# Side-chain swaps in a nanobody against a glyoxalase-like domain

The starting design is a 124-residue nanobody (VHH) that meets its target with all three CDR loops. The target is a Glyoxalase/Bleomycin resistance-like N-terminal domain-containing protein from Pseudomonadota, and the sequence may be one domain of it.

Target: MTRMIFVNMPVTDLGASMAFYQALGFENNPTFTDETAACMVWSETISVMLLTHDKWRTFTSRPIPPATPVR

Starting design: QVQLQESGGGLVQAGGSLRLSCAASGRTFSIIAMGWFRQAPGKEREFVAAILWPNGSTYDADSVKGRFAISRDNAKNTVYLQMNSLKPEDTAVYYCAALTRMSAKAGAEQFDYWGQGTQVTVSS

The two are predicted to dock like this:
């Protein structure tokens, strides 16, 4: 069974961070991208979710902020 | 393999509400997202809403934003689509879909598993 790495990262400037990850070779998944979050894909098993600070706060106000990136 | 079973479709008056359910079974630990698509007669299958498993984030098509809401119940491996303020234009077969591998593809082609569909008909 192939393991999945899915990392949530708060960012200050979503557009700039998207451009940075695109320059590194990540590709954007538009289905899971909006004005608050961008899904950046390295491979089928490695992805980074870039989150605005407001979006990140909705996860950290949950009872499991360090465990939220994993099911 | 993942199996998906939709329920909750039917006939409803314009302005009304329906709640669709999709139960997942099989290798559900491999699911990284689930969502809803719809297809009206003579049209292509259109994205409605999705939810990511790892962080619970939800995404809605502009055509349904503010009216439809996707949610999940981890205890049952089930996603729901709450459909409010229904319009005749919402009439379609609604399909549940699951994604088990992330990609940079858009739309329906990134989803690996599909349900049979449930008819929603909104009368004026």
């Amino acid at each position: 069974m192939t393991r999945m790495i899915f990392v949530n990262m708060p960012v200050t400037d979503l557009g700039a961070s998207m451009a940075f990850y695109q320059a590194l070779g990540f590709e954007n998944n538009p289905t899971f991208t909006d004005e608050t979050a961008a899904c950046m894909v390295w491979s089928e098993t490695i992805s980074v979710m870039l989150l605005t600070h407001d979006k990140w706060r909705t996860f950290t106000s949950r009872p499991i902020p360090p465990a939220t990136p994993v099911r | 393999q993942v199996q998906l079973q939709e329920s909750g479709g039917g006939l409803v008056q314009a302005g009304g509400s329906l709640r669709l359910s999709c139960a997942a079974s099989g290798r559900t630990f491999s699911i990284i997202a689930m969502g809803w698509f719809r297809q009206a007669p003579g049209k292509e299958r259109e994205f409605v809403a999705a939810i990511l498993w790892p962080n619970g984030s939800t995404y809605d098509a502009d055509s349904v934003k503010g009216r439809f809401a996707i949610s999940r119940d981890n205890a049952k491996n089930t996603v729901y689509l709450q459909m409010n303020s229904l319009k005749p234009e919402d009439t379609a077969v609604y399909y549940c879909a699951a994604l088990t591998r992330m990609s940079a593809k858009a739309g329906a082609e990134q989803f690996d598993y599909w349900g049979q569909g449930t008819q929603v008909t909104v009368s004026s």

Every structure and binding outcome here comes from prediction, not measurement. Residues are numbered sequentially along each chain, without an antibody numbering scheme.

Binder Ala33, Leu52, Tyr59, Leu99 and Met102 gather around Phe32, in a target loop. In CDR2, Pro54 rests on target Phe6, and Asn55 hydrogen-bonds to target Asn8. In CDR3, Arg101 forms a salt bridge with target Glu44, while Ser103 and Gln110 hydrogen-bond to target Asn29. CDR1 also touches target Met1 and Met4. A script chooses the swaps, all in the binder, and builds each variant on the best design so far.

## CDR2 and CDR3 around the target's loops

As long as leucine in place of Tyr59 is included, the binder is predicted to underperform the starting design. The CDR2 tyrosine lies against target Phe32 and Thr33. The variant cannot be placed reliably on the target, so no new contacts explain the loss, and tyrosine stays.

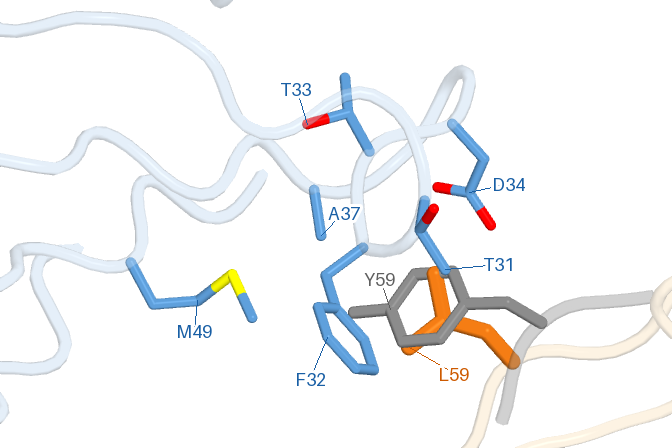
Leucine (new, orange) in place of Tyr59 (old, gray), with target residues including Thr31, Phe32 and Thr33 in blue. Dashes in these pictures mark polar contacts in a single prediction; the text follows the consensus of the predictions, so the two can differ.

When the binder takes aspartate in place of Gly56, isoleucine in place of Tyr59 and glycine in place of Ser103, predicted affinity falls. Beforehand, binder Gly56 has no consistent partner, Tyr59 touches target Phe32 and Thr33, and binder Ser103 makes a backbone hydrogen bond with target Asn29. The new arrangement is uncertain, and no single swap can be blamed. None is kept.

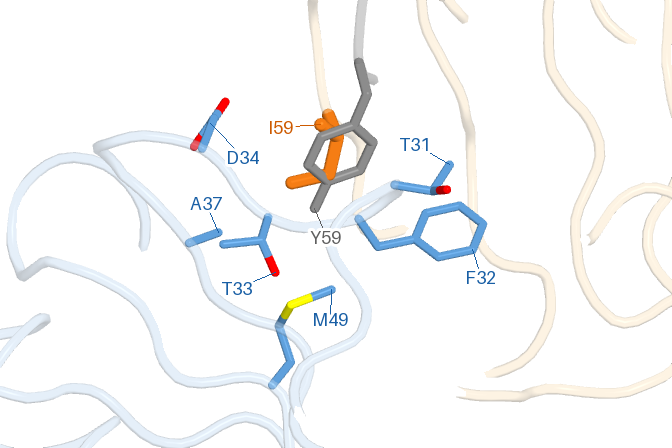
Isoleucine in place of Tyr59, beside target Thr31, Phe32 and Thr33.

With glycine in place of Ala33, alanine in place of Tyr59 and tyrosine in place of Arg101, the variant's affinity is predicted to sink far below that of the starting design. No dependable structure emerges. Two swaps trim side chains that touch target Phe32, and the third removes the charge paired with target Glu44. Any of these could contribute, and the starting design stands.

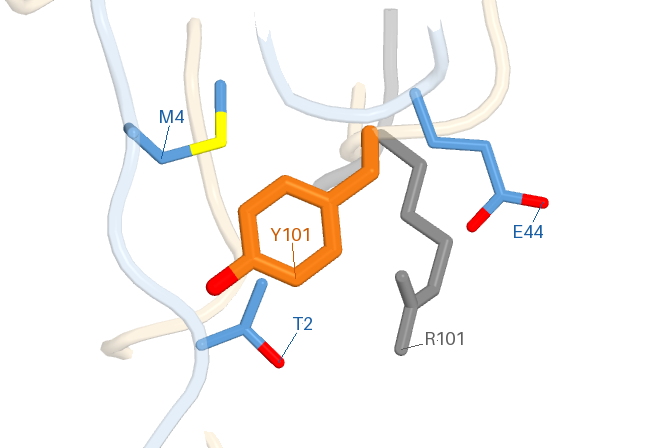
Tyrosine in place of Arg101, with target Thr2, Met4 and Glu44.

Serine in place of Ala104 is flagged as a possibly neutral swap for predicted affinity. The CDR3 serine keeps alanine's contact with target Glu27 and adds a hydrogen bond to it. That bond may only replace those both groups would otherwise make with water. The swap is not adopted.

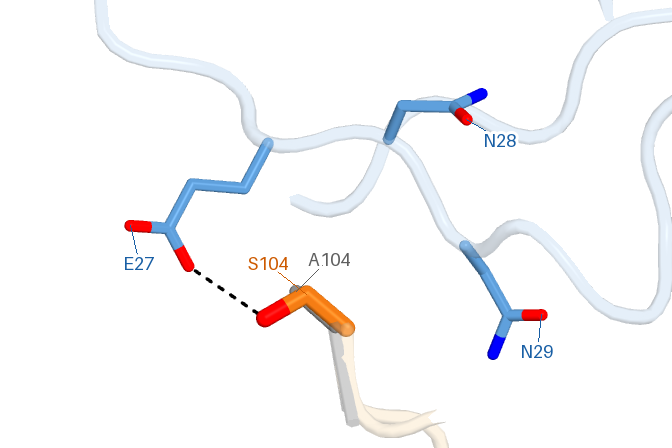
Serine in place of Ala104, next to target Glu27, Asn28 and Asn29.

## CDR2 between the target's helix and loop

By the model's reckoning, the variant with phenylalanine in place of Ser57 is a stronger binder than the starting design. Serine only grazes the target's helical Lys55 and Phe59, whereas the ring settles against both and against target Leu51. Binder Met102 also gains contact with target Met4. The ring plausibly buries nonpolar surface that serine is too short to cover. This variant becomes the best design so far.

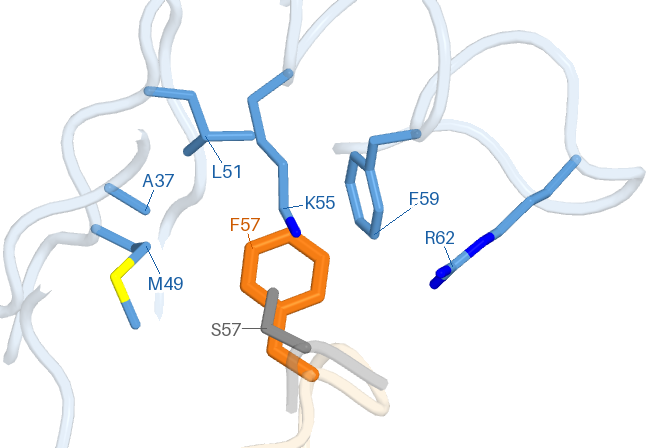
Phenylalanine in place of Ser57, among target Met49, Leu51, Lys55 and Phe59.

With threonine in place of Tyr59 included, the binder is expected to outbind the best design so far. Tyrosine by now touches only target Phe32, while threonine meets Thr31 as well. Its neighbours shift too: binder Ala50 and Phe57 gain target Phe32 as binder Leu99 and Met102 lose it. Binder Leu52 reaches target Met49, and binder Phe57 leaves target Leu51.

A small polar residue may let CDR2 sit closer to the target loop. The earlier swaps at this position lack Phe57, so they are imperfect comparisons. Thr59 is carried forward with Phe57.

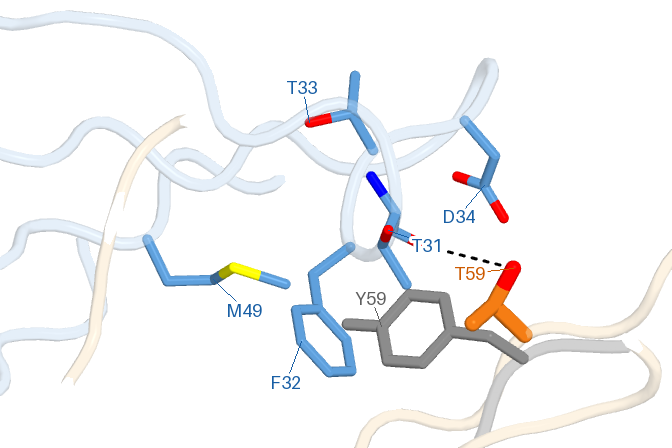
Threonine in place of Tyr59, beside target Thr31, Phe32 and Thr33.

## CDR3 and its polar partners

When phenylalanine in place of Leu99, asparagine in place of Arg101 and glutamate in place of Ser103 enter together, predicted affinity falls sharply. Phe99 lies against target Phe32, which leucine hardly reaches, and binder Gly107 adds a backbone hydrogen bond to target Thr31. However, Asn101 touches target Glu44 without the salt bridge. Binder Glu103 keeps the backbone bond to target Asn29 but brings a negative charge near Glu44. Exchanging attraction for repulsion is a likely cause, although the swaps are not tested separately. All three are dropped.

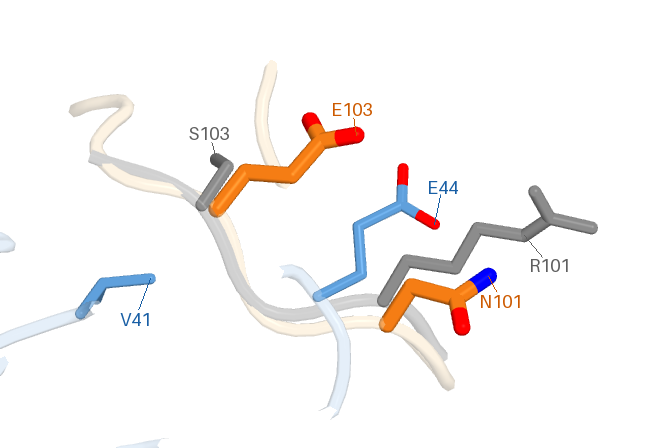
Glutamate in place of Ser103 and asparagine in place of Arg101, with target Val41 and Glu44.

For glutamate in place of Gln110, the prediction flags little or no change in affinity. Both side chains hydrogen-bond to target Asn29 and Thr31, and glutamate also rests against Thr31. They have similar shapes and both accept hydrogen bonds, which may make them interchangeable here. The best design so far keeps glutamine.

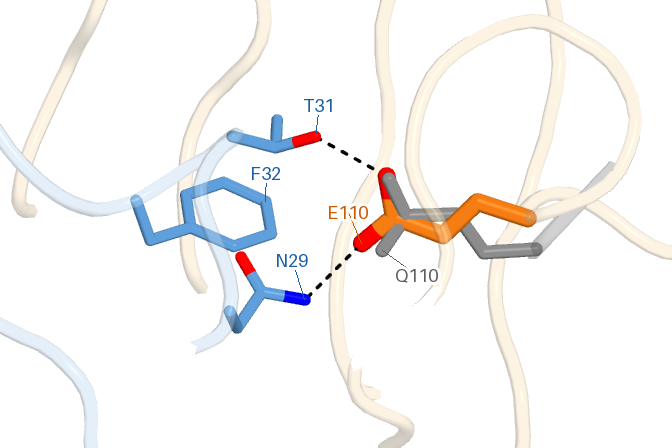
Glutamate in place of Gln110, near target Asn29, Thr31 and Phe32.

## The face of the target's strands

With serine in place of Pro54, the variant's modelled affinity probably sinks below that of the best design so far. Proline sits against target Phe6, which serine only brushes, and binder Thr59 loses contact with target Phe32. The proline ring may both offer a nonpolar surface and hold CDR2 in shape. It is retained.

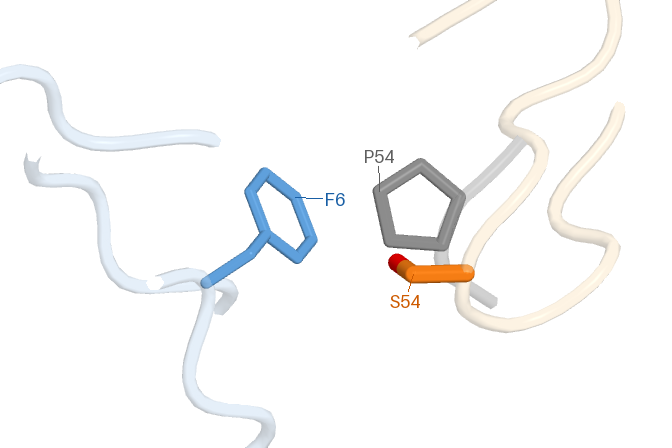
Serine in place of Pro54, with target Phe6.

The variant with isoleucine in place of Leu52, tyrosine in place of Asn55 and tryptophan in place of Met102 is, by the model's reckoning, a much weaker binder than the best design so far. Ile52 keeps target Phe6 and Phe32 but loses Met49. Tyr55 touches target Phe6 and Asn8, without asparagine's hydrogen bond to Asn8 or its contact with target Phe59. Binder Pro54 and Phe57 lose target Phe6 and Asp34, respectively.

Trp102, meanwhile, keeps target Cys39 and Val41 and spreads onto Phe6, Phe32, Glu44, Thr45 and Ser47. It hydrogen-bonds to Ser47 and pairs its backbone with that of Glu44, while binder Gly107 gains a backbone bond to target Thr31. These additions may fail to offset the losses in CDR2, or the bulky indole may itself disturb the fit. The variant is set aside.

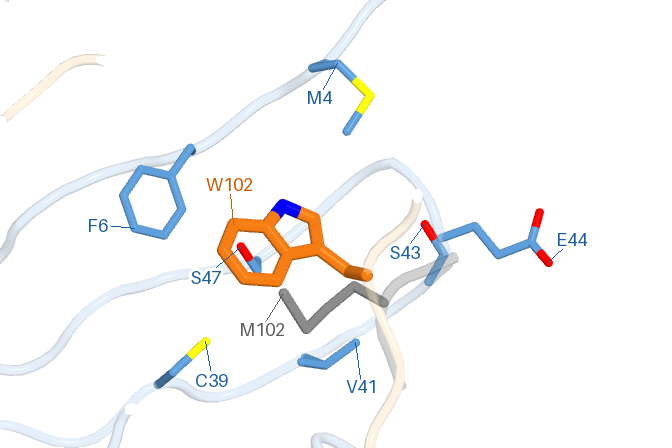
Tryptophan in place of Met102, among target Phe6, Cys39, Val41, Glu44 and Ser47.

## The patch around target Met49 and the neighbouring loop

As long as it carries serine in place of Phe57, the binder is predicted to fall far short of the best design so far. The ring spans target Phe32, Asp34, Ala37, Met49 and Lys55, whereas the restored serine merely skims Met49, Lys55 and Phe59. A new backbone hydrogen bond between binder Gly107 and target Thr31 does not compensate. This reversal supports the idea that covering the patch matters, and Phe57 stays.

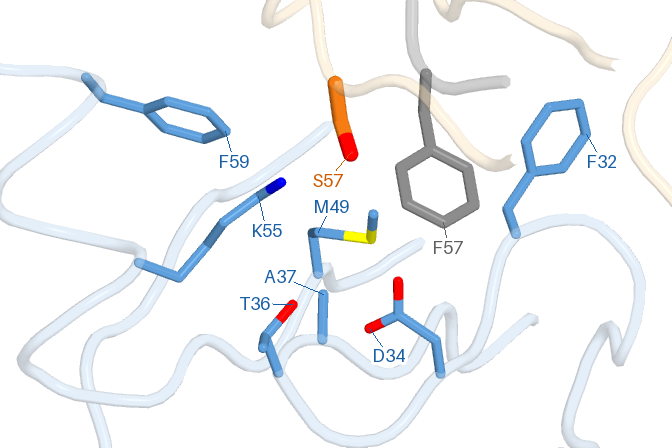
Serine in place of Phe57, with target Phe32, Asp34, Ala37, Met49 and Lys55.

When glutamine is put in place of Phe57, computed affinity drops steeply. Of the ring's target partners, glutamine keeps only Met49, and binder Leu52 loses its own contact with that residue. Length alone seems insufficient, since a flexible polar chain offers little of the ring's flat, nonpolar face. The swap is discarded.

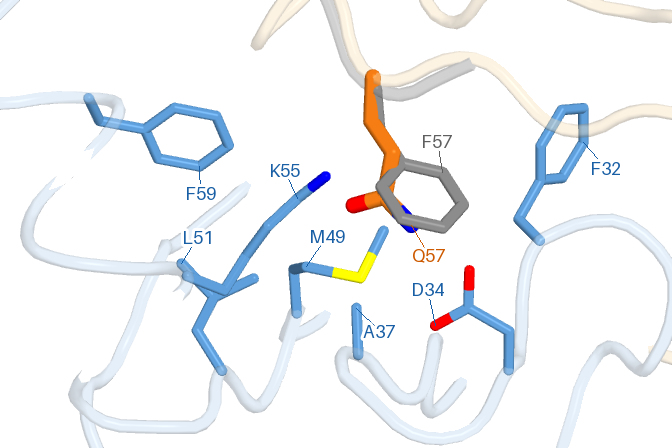
Glutamine in place of Phe57, with target Phe32, Ala37, Met49 and Lys55.

With serine in place of Ala104, now alongside Phe57 and Thr59, the variant's predicted affinity probably stays level with the best design so far. Serine again adds a hydrogen bond to the existing contact with target Glu27, and again the bond brings no clear benefit. Alanine remains.

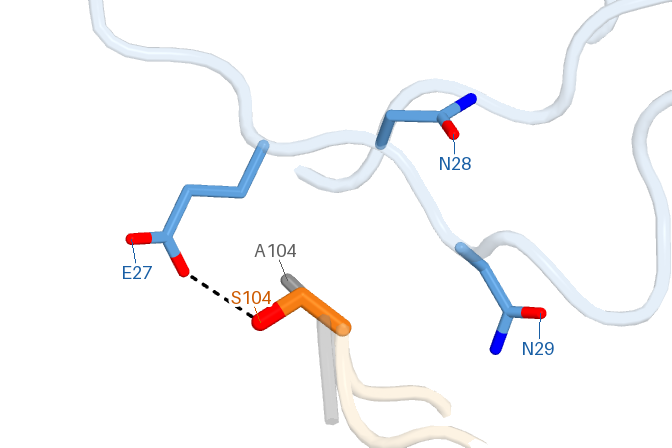
Serine in place of Ala104, beside target Glu27, Asn28 and Asn29.

Proline in place of Leu52 is flagged for a possible large loss of predicted affinity. Leucine links target Phe6, Phe32 and Met49, and the variant yields no trustworthy placement for comparison. Proline shortens the side chain and constrains the backbone, either of which could upset this hydrophobic cluster. Leucine is kept.

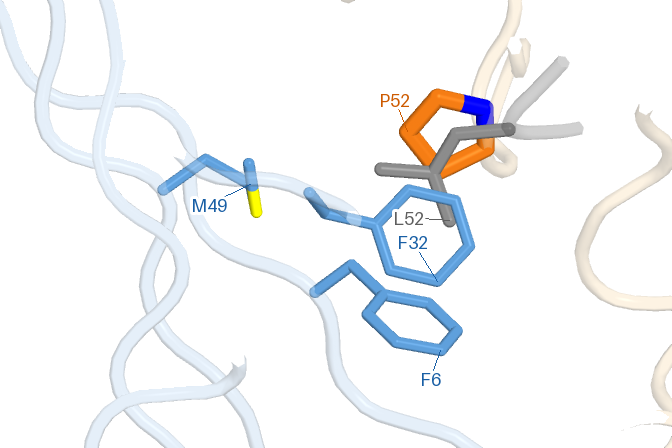
Proline in place of Leu52, with target Phe6, Phe32 and Met49.

## Contacts with target Met4 and Thr31

By the model's reckoning, the variant with valine in place of Ile32, serine in place of Thr59 and glutamate in place of Gln110 binds more strongly than the best design so far. In CDR1, Val32 preserves the contact with target Met4, and in CDR3, Glu110 preserves the hydrogen bonds to target Asn29 and Thr31. Binder Ser59 trades threonine's packing against target Thr31 and Phe32 for a hydrogen bond to the Thr31 backbone. Binder Met102 loses target Cys39.

The new hydrogen bond is a plausible contributor, and Glu110 alone looks neutral, but no variant isolates Ser59 or Val32. All three swaps are carried forward.

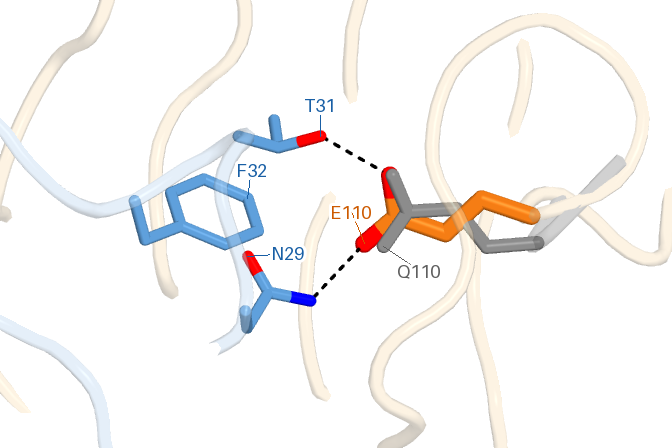
Glutamate in place of Gln110, beside target Asn29, Thr31 and Phe32.

## CDR2 against the target's strands and helix

With glutamate in place of Leu52 included, the binder is expected to underperform the best design so far by a wide margin. How the variant sits is unresolved. Leucine's target partners, Phe6, Phe32 and Met49, are all nonpolar, so a carboxylate buried among them would probably shed water without gaining a polar partner. The swap is rejected.

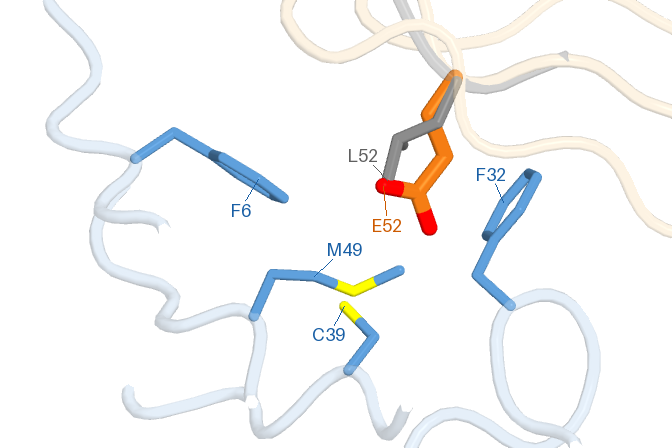
Glutamate in place of Leu52, overlaid on the earlier design's pose, with target Phe6, Phe32, Cys39 and Met49.

When the binder receives leucine in place of Phe57, predicted affinity falls. Leucine holds target Phe32 and Met49 but gives up Asp34, Ala37, Lys55 and Phe59. Binder Ser59 gains target Phe32, while binder Leu52 loses target Met49. Hydrophobic character apparently does only part of the job, with the ring's breadth needed to reach from loop to helix. Phenylalanine is retained.

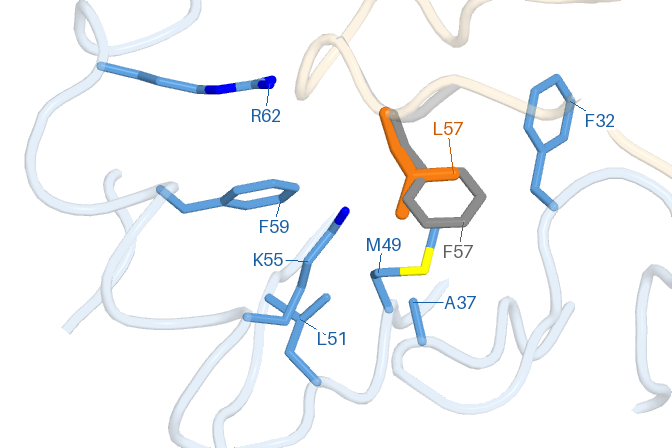
Leucine in place of Phe57, among target Phe32, Met49, Lys55 and Phe59.

With asparagine in place of Phe57, the variant's computed affinity probably sinks below that of the best design so far. Asparagine touches target Met49 and Phe59 and hydrogen-bonds to Lys55, but leaves Phe32, Asp34 and Ala37. Binder Ser59 and Ala106 pick up target Phe32 and Pro30, respectively, and binder Leu52 again loses target Met49. The polar bond seems not to repay the lost packing, and the swap is not kept.

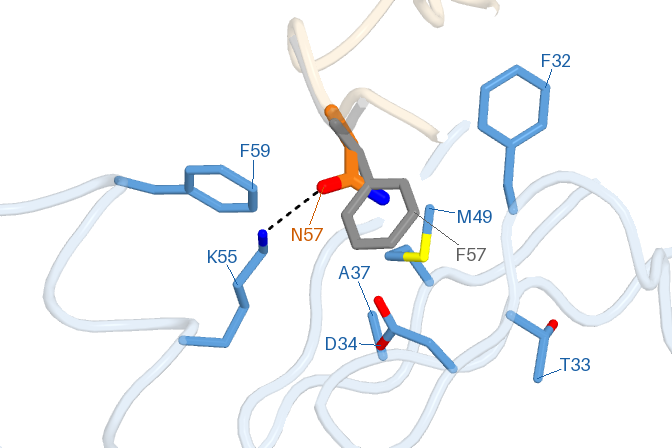
Asparagine in place of Phe57, with target Phe32, Asp34, Met49, Lys55 and Phe59.

For tryptophan in place of Asn55, the prediction flags a possible large loss of affinity. Both residues touch target Phe6, Asn8 and Phe59, but only asparagine hydrogen-bonds to Asn8. Binder Leu52 and Phe57 lose target Met49 and Asp34, respectively, while binder Met102 gains target Phe6 and Asn29. The missing bond and crowding of CDR2 by the indole may both contribute. Asparagine stays.

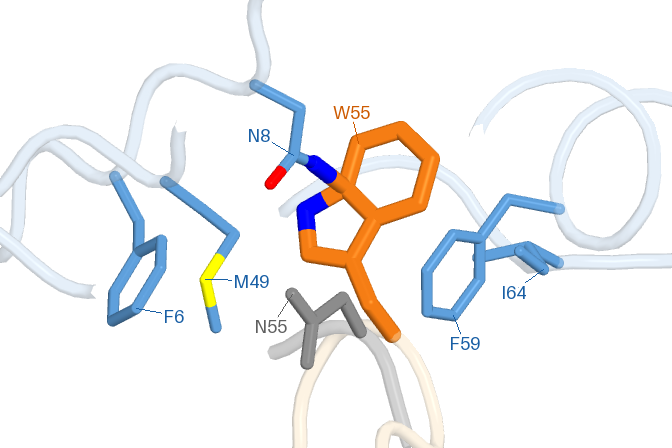
Tryptophan in place of Asn55, near target Phe6, Asn8, Met49 and Phe59.

## The whole interface

The best design overall carries valine in place of Ile32, phenylalanine in place of Ser57, serine in place of Tyr59 and glutamate in place of Gln110. It is predicted to bind far better than the starting design, and its interface is modelled with confidence.

Final design: QVQLQESGGGLVQAGGSLRLSCAASGRTFSIVAMGWFRQAPGKEREFVAAILWPNGFTSDADSVKGRFAISRDNAKNTVYLQMNSLKPEDTAVYYCAALTRMSAKAGAEEFDYWGQGTQVTVSS

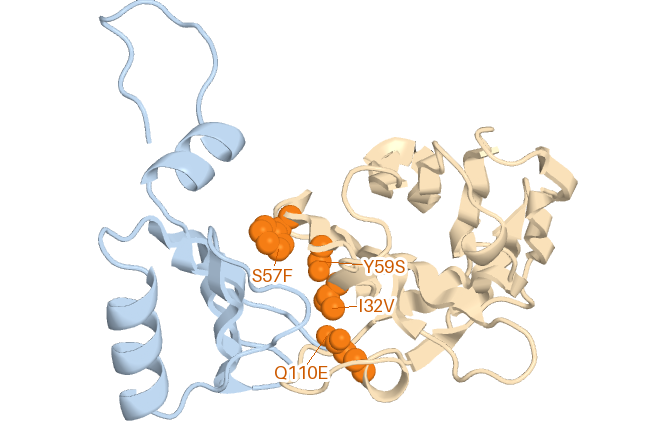
The final complex, with the target pale blue, the binder pale orange and the side chains that differ from the start as orange spheres.

The predictions favor a binder whose CDR2 covers the nonpolar surface formed by target Phe6, Phe32, Met49 and Phe59. Binder position 57 does best with a broad aromatic ring, as phenylalanine outperforms leucine, asparagine, glutamine and serine. Position 52 favors hydrophobic leucine, position 54 favors proline over serine, and position 55 favors a compact asparagine that hydrogen-bonds to target Asn8. With Phe57 present, binder position 59 favors a small hydroxyl-bearing side chain beside target Thr31.

In CDR3, the favored designs keep Arg101 opposite target Glu44, along with binder Met102 and Ser103, although these positions are changed only in combinations. Glutamine or glutamate serves at binder position 110, and alanine or serine at 104. The predictions argue against glutamate or proline at binder position 52, bulky aromatics at 55 and, more tentatively, negative charge near target Glu44. Extra contacts elsewhere are not expected to make up for disturbing the fit of CDR2.